Nanobody mutants against a Bacteroidota KTSC domain

The site on this KTSC domain-containing protein from Bacteroidota poses a mixed chemical problem. An exposed strand offers backbone groups for hydrogen bonding, while aromatic rings lie among lysine, arginine and glutamate side chains. A binder has to contend with nonpolar and charged surfaces side by side.

Target sequence: MPSNVIKKFSYNTEQMILTIMFVSGKVYDYFQVPFSIFEGFRSSFSKGGFLNRNIKGKFTCKQRVVI

Starting nanobody: QVQLVESGGGLVQAGGSLRLSCAASGFTFPVDETGWYRQAPGKQRELVAAINSGGITYYGDSVKGRFTISRGNAKNTVYLQMNSLSVEDTAVYYCAREVLVGATRRYEEYEQYWGQGTQVTVSS

Structure prediction before any mutation:
Amino acid sequence: MPSNVIKKFSYNTEQMILTIMFVSGKVYDYFQVPFSIFEGFRSSFSKGGFLNRNIKGKFTCKQRVVI
Amino acid sequence: QVQLVESGGGLVQAGGSLRLSCAASGFTFPVDETGWYRQAPGKQRELVAAINSGGITYYGDSVKGRFTISRGNAKNTVYLQMNSLSVEDTAVYYCAREVLVGATRRYEEYEQYWGQGTQVTVSS
């Protein structure tokens, strides 16, 4: 499996944080993501493509430190 | 224990057909979306076809008209019918399922489950 394959994702509607975990174990938080963008991501059949086109570089991103 | 098992791969002559199956077991939630992906050597994994809980389907441009995704009566098996195969279809095919695993009024969590893959090889 390539390391950029998504394993889990979650969205906090109150804080507007989209969290994405890849099969590599890397976890990213995207901040101030509107619900409409999250809904587009969730309903997209190509989530990696949606992420690259609509989320990366458009919202503040922080990689979580994992042990 | 959650498991996805692909089957139906193999060697086929160009112009031929194969039917892939994705069998799910151990899931406690209804399957929300199932997709078929493929990865050829040296290439990125690409979405080939998908079907959601409402029966809406998606097909990649390179397979539209040749491939058909469908769901079995029991909803635990998803099929990919592949017709008019060519050498460019040679790849490892993976099924994946998206499942809502947690929800509150302020939080939704989804998990993607992946099978181990089945090899499809198309000879000219």

All structures and binding outcomes here are computed predictions, with no affinity measurements behind them. Residues are numbered sequentially along each chain, not by an antibody scheme.

In the starting model, the nanobody's CDR3 runs alongside target Lys7 through Thr13, and its CDR2 and nearby residues gather around target Phe45. Each mutant is made from and compared with the baseline, the best design so far, which at first is the starting nanobody.

Mutant 1. CDR3 takes phenylalanine in place of Tyr107 and aspartate in place of Glu108. Tyr107 hydrogen-bonds to target Ser10 and rests against Ser10 and Asn12, while Glu108 pairs its backbone with target Tyr11. Predicted affinity decreases, and the baseline stays. No reliable pose emerges. Either the missing hydroxyl or the shorter acid could be responsible.

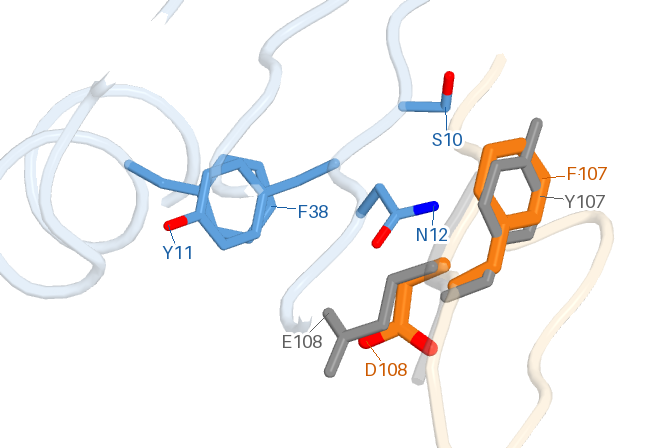
Phenylalanine in place of Tyr107 and aspartate in place of Glu108, with old side chains gray, new ones orange, and target Ser10, Tyr11, Asn12 and Phe38 blue. These views use one predicted model apiece and draw its polar contacts as dashes; a bond that most other predictions lack is treated as absent in the text.

Mutant 2. The mutations are leucine in place of Ile56, which grazes target Phe45 from CDR2, and arginine in place of Tyr107, the neighbor of target Ser10 and Asn12. Predicted affinity is about level, and neither is kept. Leu56 settles against Phe45 and Arg107 retains the Ser10 hydrogen bond, but the tyrosine's packing and the salt bridge from binder Glu109 to target Lys8 disappear. Gains and losses may cancel.

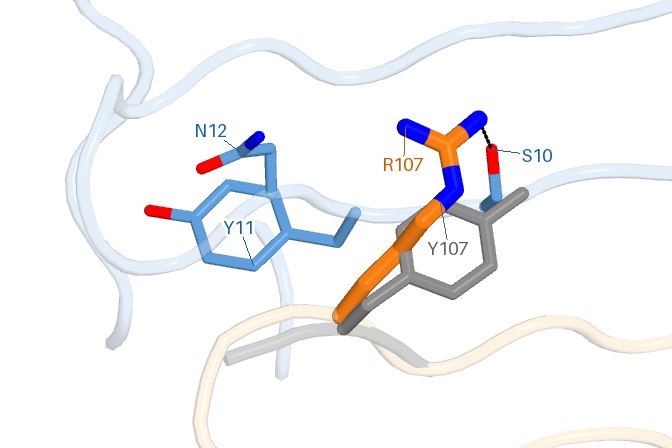
Arginine in place of Tyr107, beside target Ser10, Tyr11 and Asn12.

Mutant 3. This mutant has phenylalanine in place of Tyr58, a CDR2 contact of target Phe45, and aspartate in place of Tyr110. In CDR3, Tyr110 pairs with the backbone of target Phe9 and lies against Phe9 and Arg42. The combination is predicted to impair binding and is dropped. The pose is uncertain, but a short acid is plausibly a poor cover for Phe9.

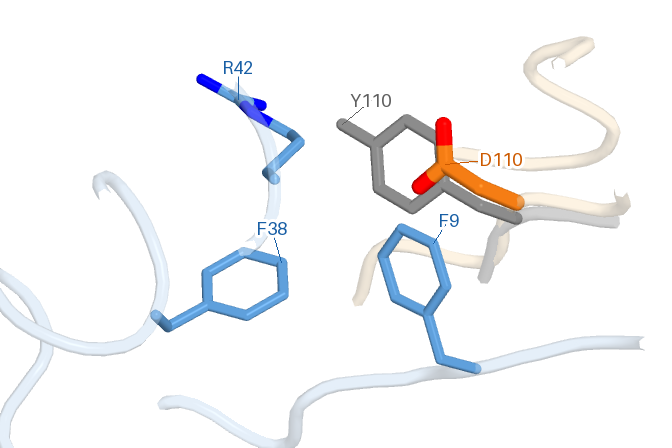
Aspartate in place of Tyr110, near target Phe9, Phe38 and Arg42.

Mutant 4. CDR3 receives aspartate in place of Gln112, which touches target Ile6 and Lys7 and pairs with the Lys7 backbone. The mutation is predicted to be harmless, and the baseline is unchanged. Asp112 keeps the backbone bond but gives up the packing, suggesting that the glutamine side chain contributes little.

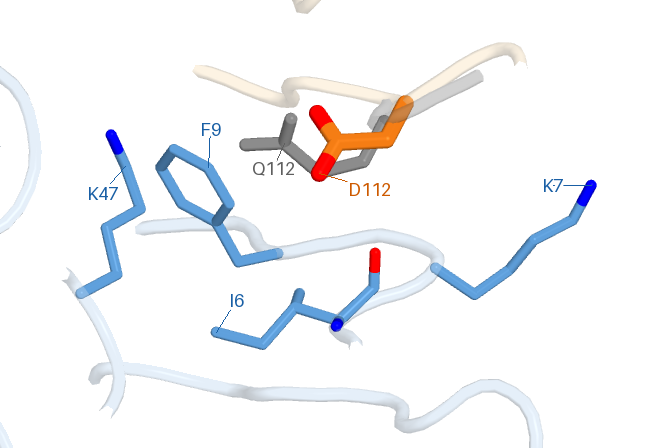
Aspartate in place of Gln112, with target Ile6, Lys7, Phe9 and Lys47.

Mutant 5. The mutation is leucine in place of Ala50, whose methyl group meets target Phe45 from CDR2. This mutant is expected to be a weaker binder and is set aside. Its contacts cannot be assigned with confidence. A likely explanation is that leucine crowds the space the target's ring occupies.

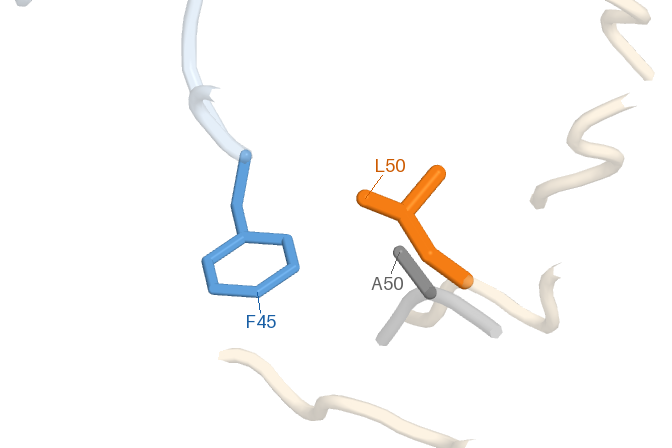
Leucine in place of Ala50, beside target Phe45.

Mutant 6. Glycine in place of Asn52 accompanies aspartate in place of Glu109. Asn52 in CDR2 borders target Phe45, and Glu109 in CDR3 forms a salt bridge with target Lys8 and touches Ser10. The modelled interface deteriorates, so the baseline stands. With no dependable pose, lost packing at Phe45 and a shorter reach toward Lys8 both remain possible causes.

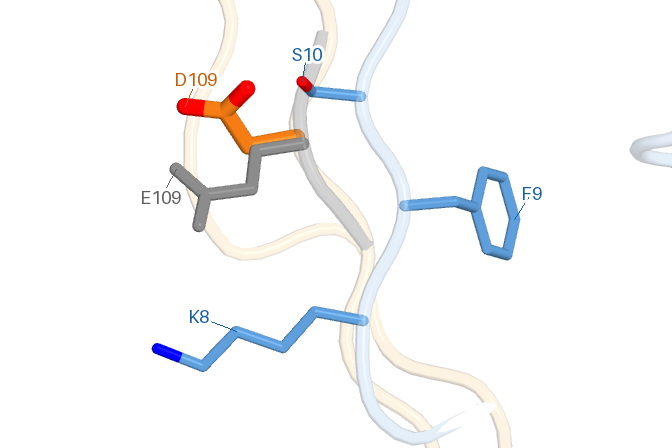
Aspartate in place of Glu109, alongside target Lys8, Phe9 and Ser10.

Mutant 7. The binder carries tryptophan in place of Ile51, a CDR2 residue that scarcely reaches target Phe45, and glutamine in place of Tyr110, which covers target Phe9 and Arg42. Predicted affinity decreases sharply, and both are discarded. The binding geometry is unresolved. The indole may disturb the nanobody's own packing, and glutamine may be too polar for Phe9, but the effects cannot be separated.

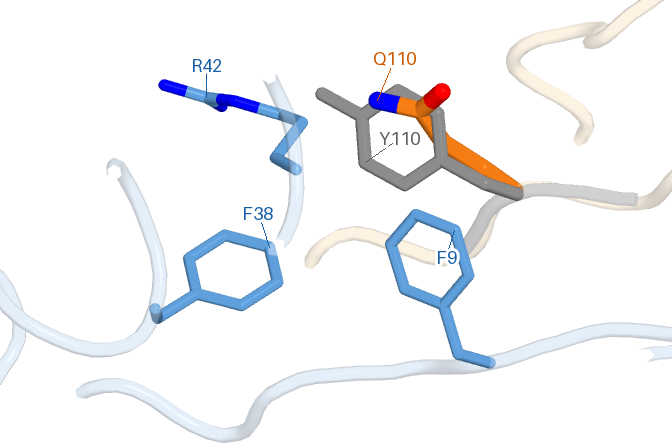
Glutamine in place of Tyr110, near target Phe9, Phe38 and Arg42.

Mutant 8. CDR2 takes proline in place of Ala50 and tyrosine in place of Asn52, both originally in contact with target Phe45. The pair is predicted to be harmful and is not kept. The model gives no trustworthy placement. Proline could distort the backbone, or tyrosine could obstruct the target's ring.

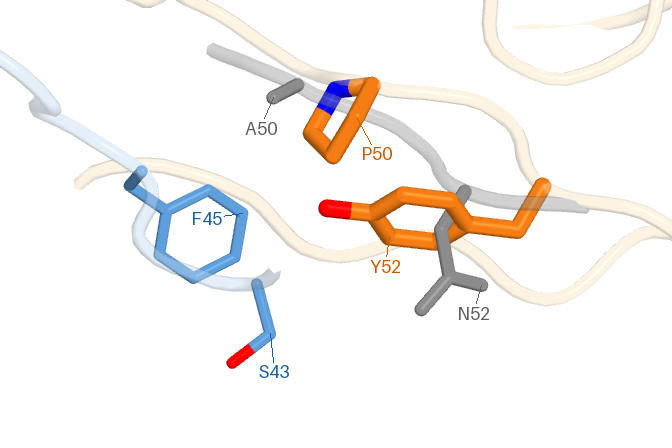
Proline in place of Ala50 and tyrosine in place of Asn52, with target Ser43 and Phe45.

Mutant 9. Leucine in place of Ile56, at the fringe of target Phe45, now comes with histidine in place of Tyr107, which contacts target Ser10 and Asn12. Predicted affinity hardly moves, and the baseline remains. The pose shifts: His107 touches only Asn12, Leu56 has no steady partner, and binder Glu33 takes over from Asp32 in bridging to target Arg42. The Ser10 hydrogen bond appears dispensable in this arrangement.

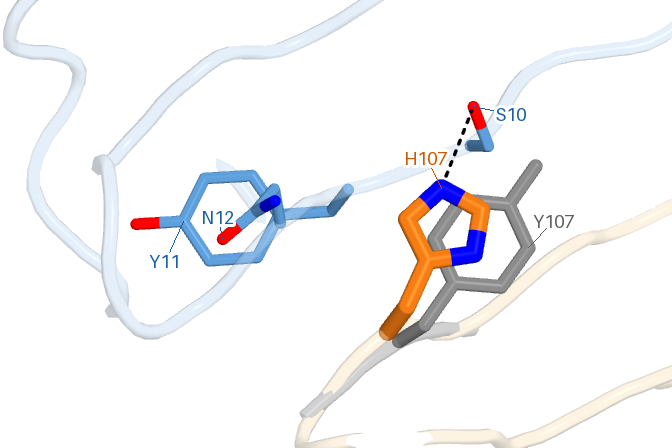
Histidine in place of Tyr107, beside target Ser10, Tyr11 and Asn12.

Mutant 10. The sole mutation is aspartate in place of Glu108, the backbone partner of target Tyr11. It is predicted to impair binding and is dropped. No pose is reliable enough to read, but this mutation could by itself account for mutant 1. Aspartate generally fits strands poorly and may unsettle the pairing here.

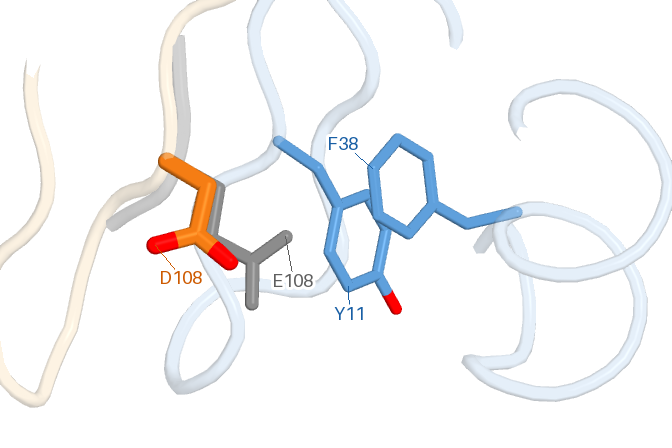
Aspartate in place of Glu108, near target Tyr11 and Phe38.

Mutant 11. CDR3 carries isoleucine in place of Tyr110, whose ring lies against target Phe9 and Arg42. Predicted affinity decreases, leaving the baseline as it is. The new contacts are uncertain. Hydrophobicity alone seems insufficient, perhaps because a side chain branched next to the backbone cannot fill the same space.

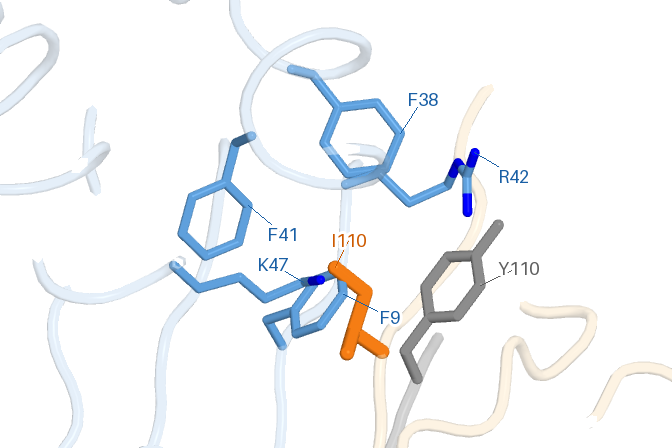
Isoleucine in place of Tyr110, overlaid on the baseline pose with target Phe9, Phe38, Phe41, Arg42 and Lys47.

Mutant 12. The mutation is leucine in place of Tyr58, which leans on target Phe45. The mutant is expected to bind about as well as the baseline and is not adopted. Leu58 still meets Phe45, although the pose shifts and binder Glu33 leaves that ring for target Met1 and Arg42. An aliphatic side chain can apparently serve here.

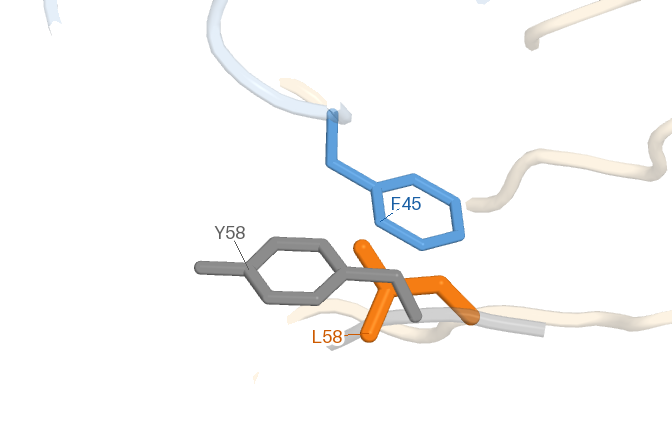
Leucine in place of Tyr58, beside target Phe45.

Mutant 13. CDR3 receives leucine in place of Glu98, which touches target Phe9 and forms a salt bridge with target Lys47. Predicted affinity increases greatly, and this mutant becomes the baseline. Leu98 keeps the Phe9 contact, binder Glu33 picks up Lys47, and binder Ile56 closes on target Phe45, though a few contacts elsewhere lapse. The likely benefit is that a carboxylate no longer sheds water beside a nonpolar ring, while the lysine still has a partner.

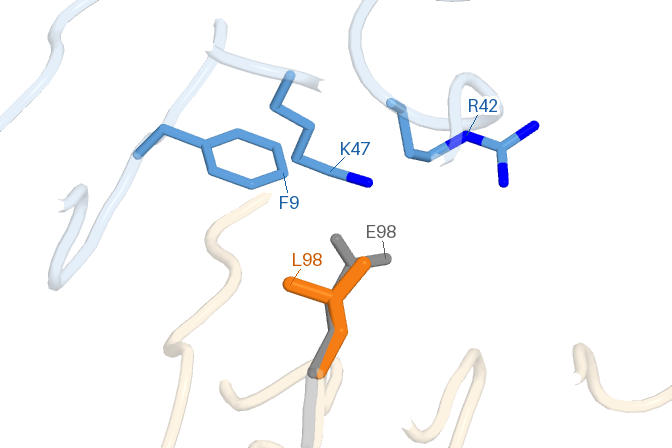
Leucine in place of Glu98, with target Phe9, Arg42 and Lys47.

Mutant 14. Aspartate in place of Thr34 comes with tryptophan in place of Gln112. Thr34 in CDR1 has no steady target contact, and Gln112 now makes only its backbone bond to target Lys7. The modelled interface improves, and both mutations join Leu98 in the baseline. Trp112 keeps that bond and lies against target Ile6 and Lys7, while binder Asp32 regains its salt bridge with target Arg42. The indole's packing is a plausible cause, but Asp34, still without a target partner, may act indirectly.

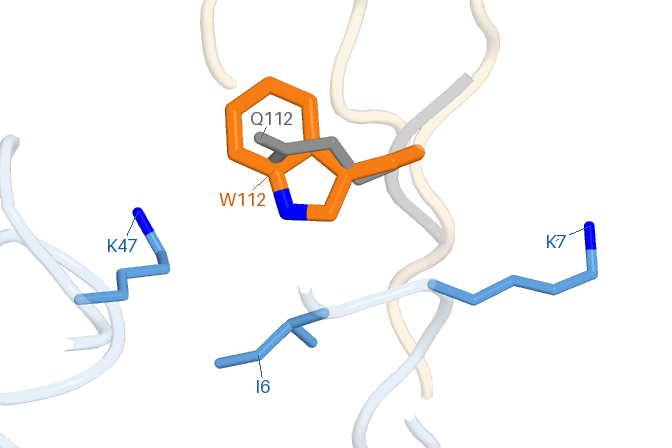
Tryptophan in place of Gln112, near target Ile6, Lys7 and Lys47.

Mutant 15. The mutations are valine in place of Ile56, now against target Phe45, and tryptophan in place of Glu108, paired with target Tyr11. Together they are predicted to be neutral and are not carried forward. Val56 still reaches Phe45, and Trp108 retains the backbone bond while adding contact with target Phe38. That pairing may matter more than extra bulk.

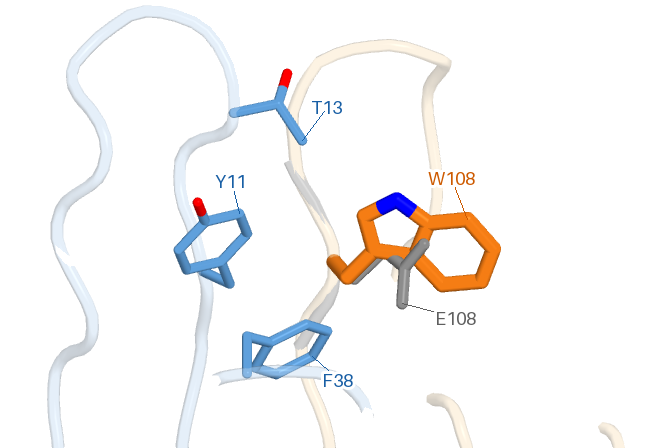
Tryptophan in place of Glu108, with target Tyr11, Thr13 and Phe38.

Mutant 16. CDR3 takes leucine in place of Tyr110 and glutamine in place of Glu111. In this baseline, Tyr110 touches target Phe9, Phe38 and Arg42, and Glu111 forms salt bridges with target Lys7 and Lys8. Predicted affinity is essentially unchanged, and the baseline holds. Leu110 preserves the backbone bond and the packing against Phe9 and Arg42. Gln111 touches Lys8 without either bridge, while binder Glu108 gains Phe38 contact and a bridge to Arg42. Leucine may fit better than isoleucine, although the baseline also differs from that of mutant 11.

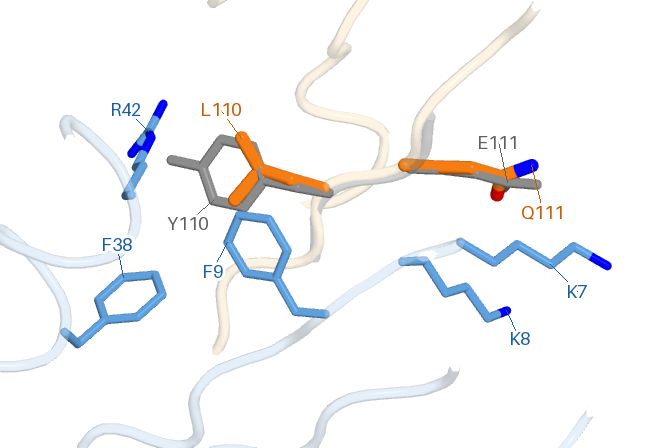
Leucine in place of Tyr110 and glutamine in place of Glu111, with target Lys7, Lys8, Phe9, Phe38 and Arg42.

Mutant 17. Tryptophan in place of Leu98, which touches target Phe9, is combined with lysine in place of Arg106, a CDR3 residue that hydrogen-bonds through its backbone to target Thr13 and bridges to Glu14. The mutant is expected to be a stronger binder and becomes the baseline. Trp98 spans target Ile6, Lys7, Phe9 and Lys47, and Lys106 reproduces the arginine's contacts. Binder Trp112 releases Ile6, and Tyr110 leaves target Phe38. Broader coverage by the indole probably explains the gain, though neither mutation is tested alone.

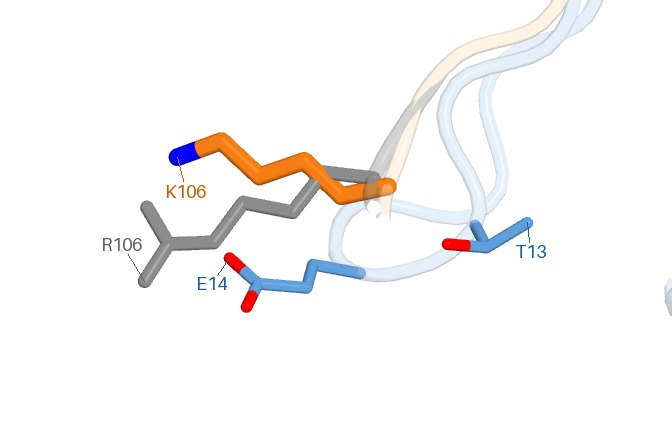
Lysine in place of Arg106, beside target Thr13 and Glu14.

Mutant 18. CDR3 has leucine in place of Arg105, which brushes target Thr13, and alanine in place of Glu108. Glu108 pairs with target Tyr11, touches Phe38 and sits near the like charge of Glu39. Predicted binding is about the same, and neither mutation is kept. Leu105 stays peripheral, and Ala108 retains only the backbone bond. Relief of charge repulsion may offset the lost packing.

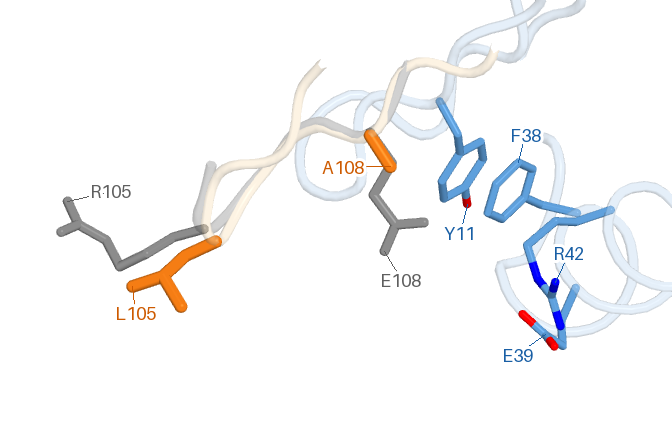
Alanine in place of Glu108 and leucine in place of Arg105, with target Tyr11, Phe38, Glu39 and Arg42.

The best design overall is mutant 17, which differs from the start by Asp34, Trp98, Lys106 and Trp112. Its interface is modelled with confidence, and it is expected to be a much stronger binder than the starting nanobody.

Final sequence: QVQLVESGGGLVQAGGSLRLSCAASGFTFPVDEDGWYRQAPGKQRELVAAINSGGITYYGDSVKGRFTISRGNAKNTVYLQMNSLSVEDTAVYYCARWVLVGATRKYEEYEWYWGQGTQVTVSS

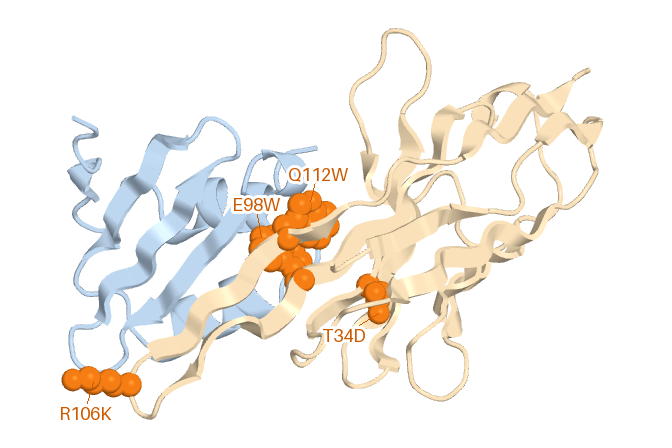
The final complex, with the target pale blue, the binder pale orange, and side chains that differ from the start as orange spheres.

The predictions favor a CDR3 whose backbone at positions 106, 108, 110 and 112 pairs with target Thr13, Tyr11, Phe9 and Lys7. Their clearest preference is for a hydrophobic side chain at binder position 98, over target Phe9, with binder Glu33 answering the charge of target Lys47. Tryptophans at 98 and 112 extend the packing, though each arrives with a second mutation. Position 110 suits tyrosine, or leucine in the one setting tried. Either arginine or lysine at 106 serves target Glu14, and glutamate at 109 reaches target Lys8.

Around target Phe45, the predictions favor keeping binder Ala50 and Asn52, with some freedom among nonpolar side chains at 56 and 58. They argue directly against leucine at 50, isoleucine at 110, and aspartate at the otherwise tolerant 108. On the weaker evidence of paired mutations, they also discourage proline at 50, tryptophan at 51, glycine or tyrosine at 52, aspartate at 109, and aspartate or glutamine at 110.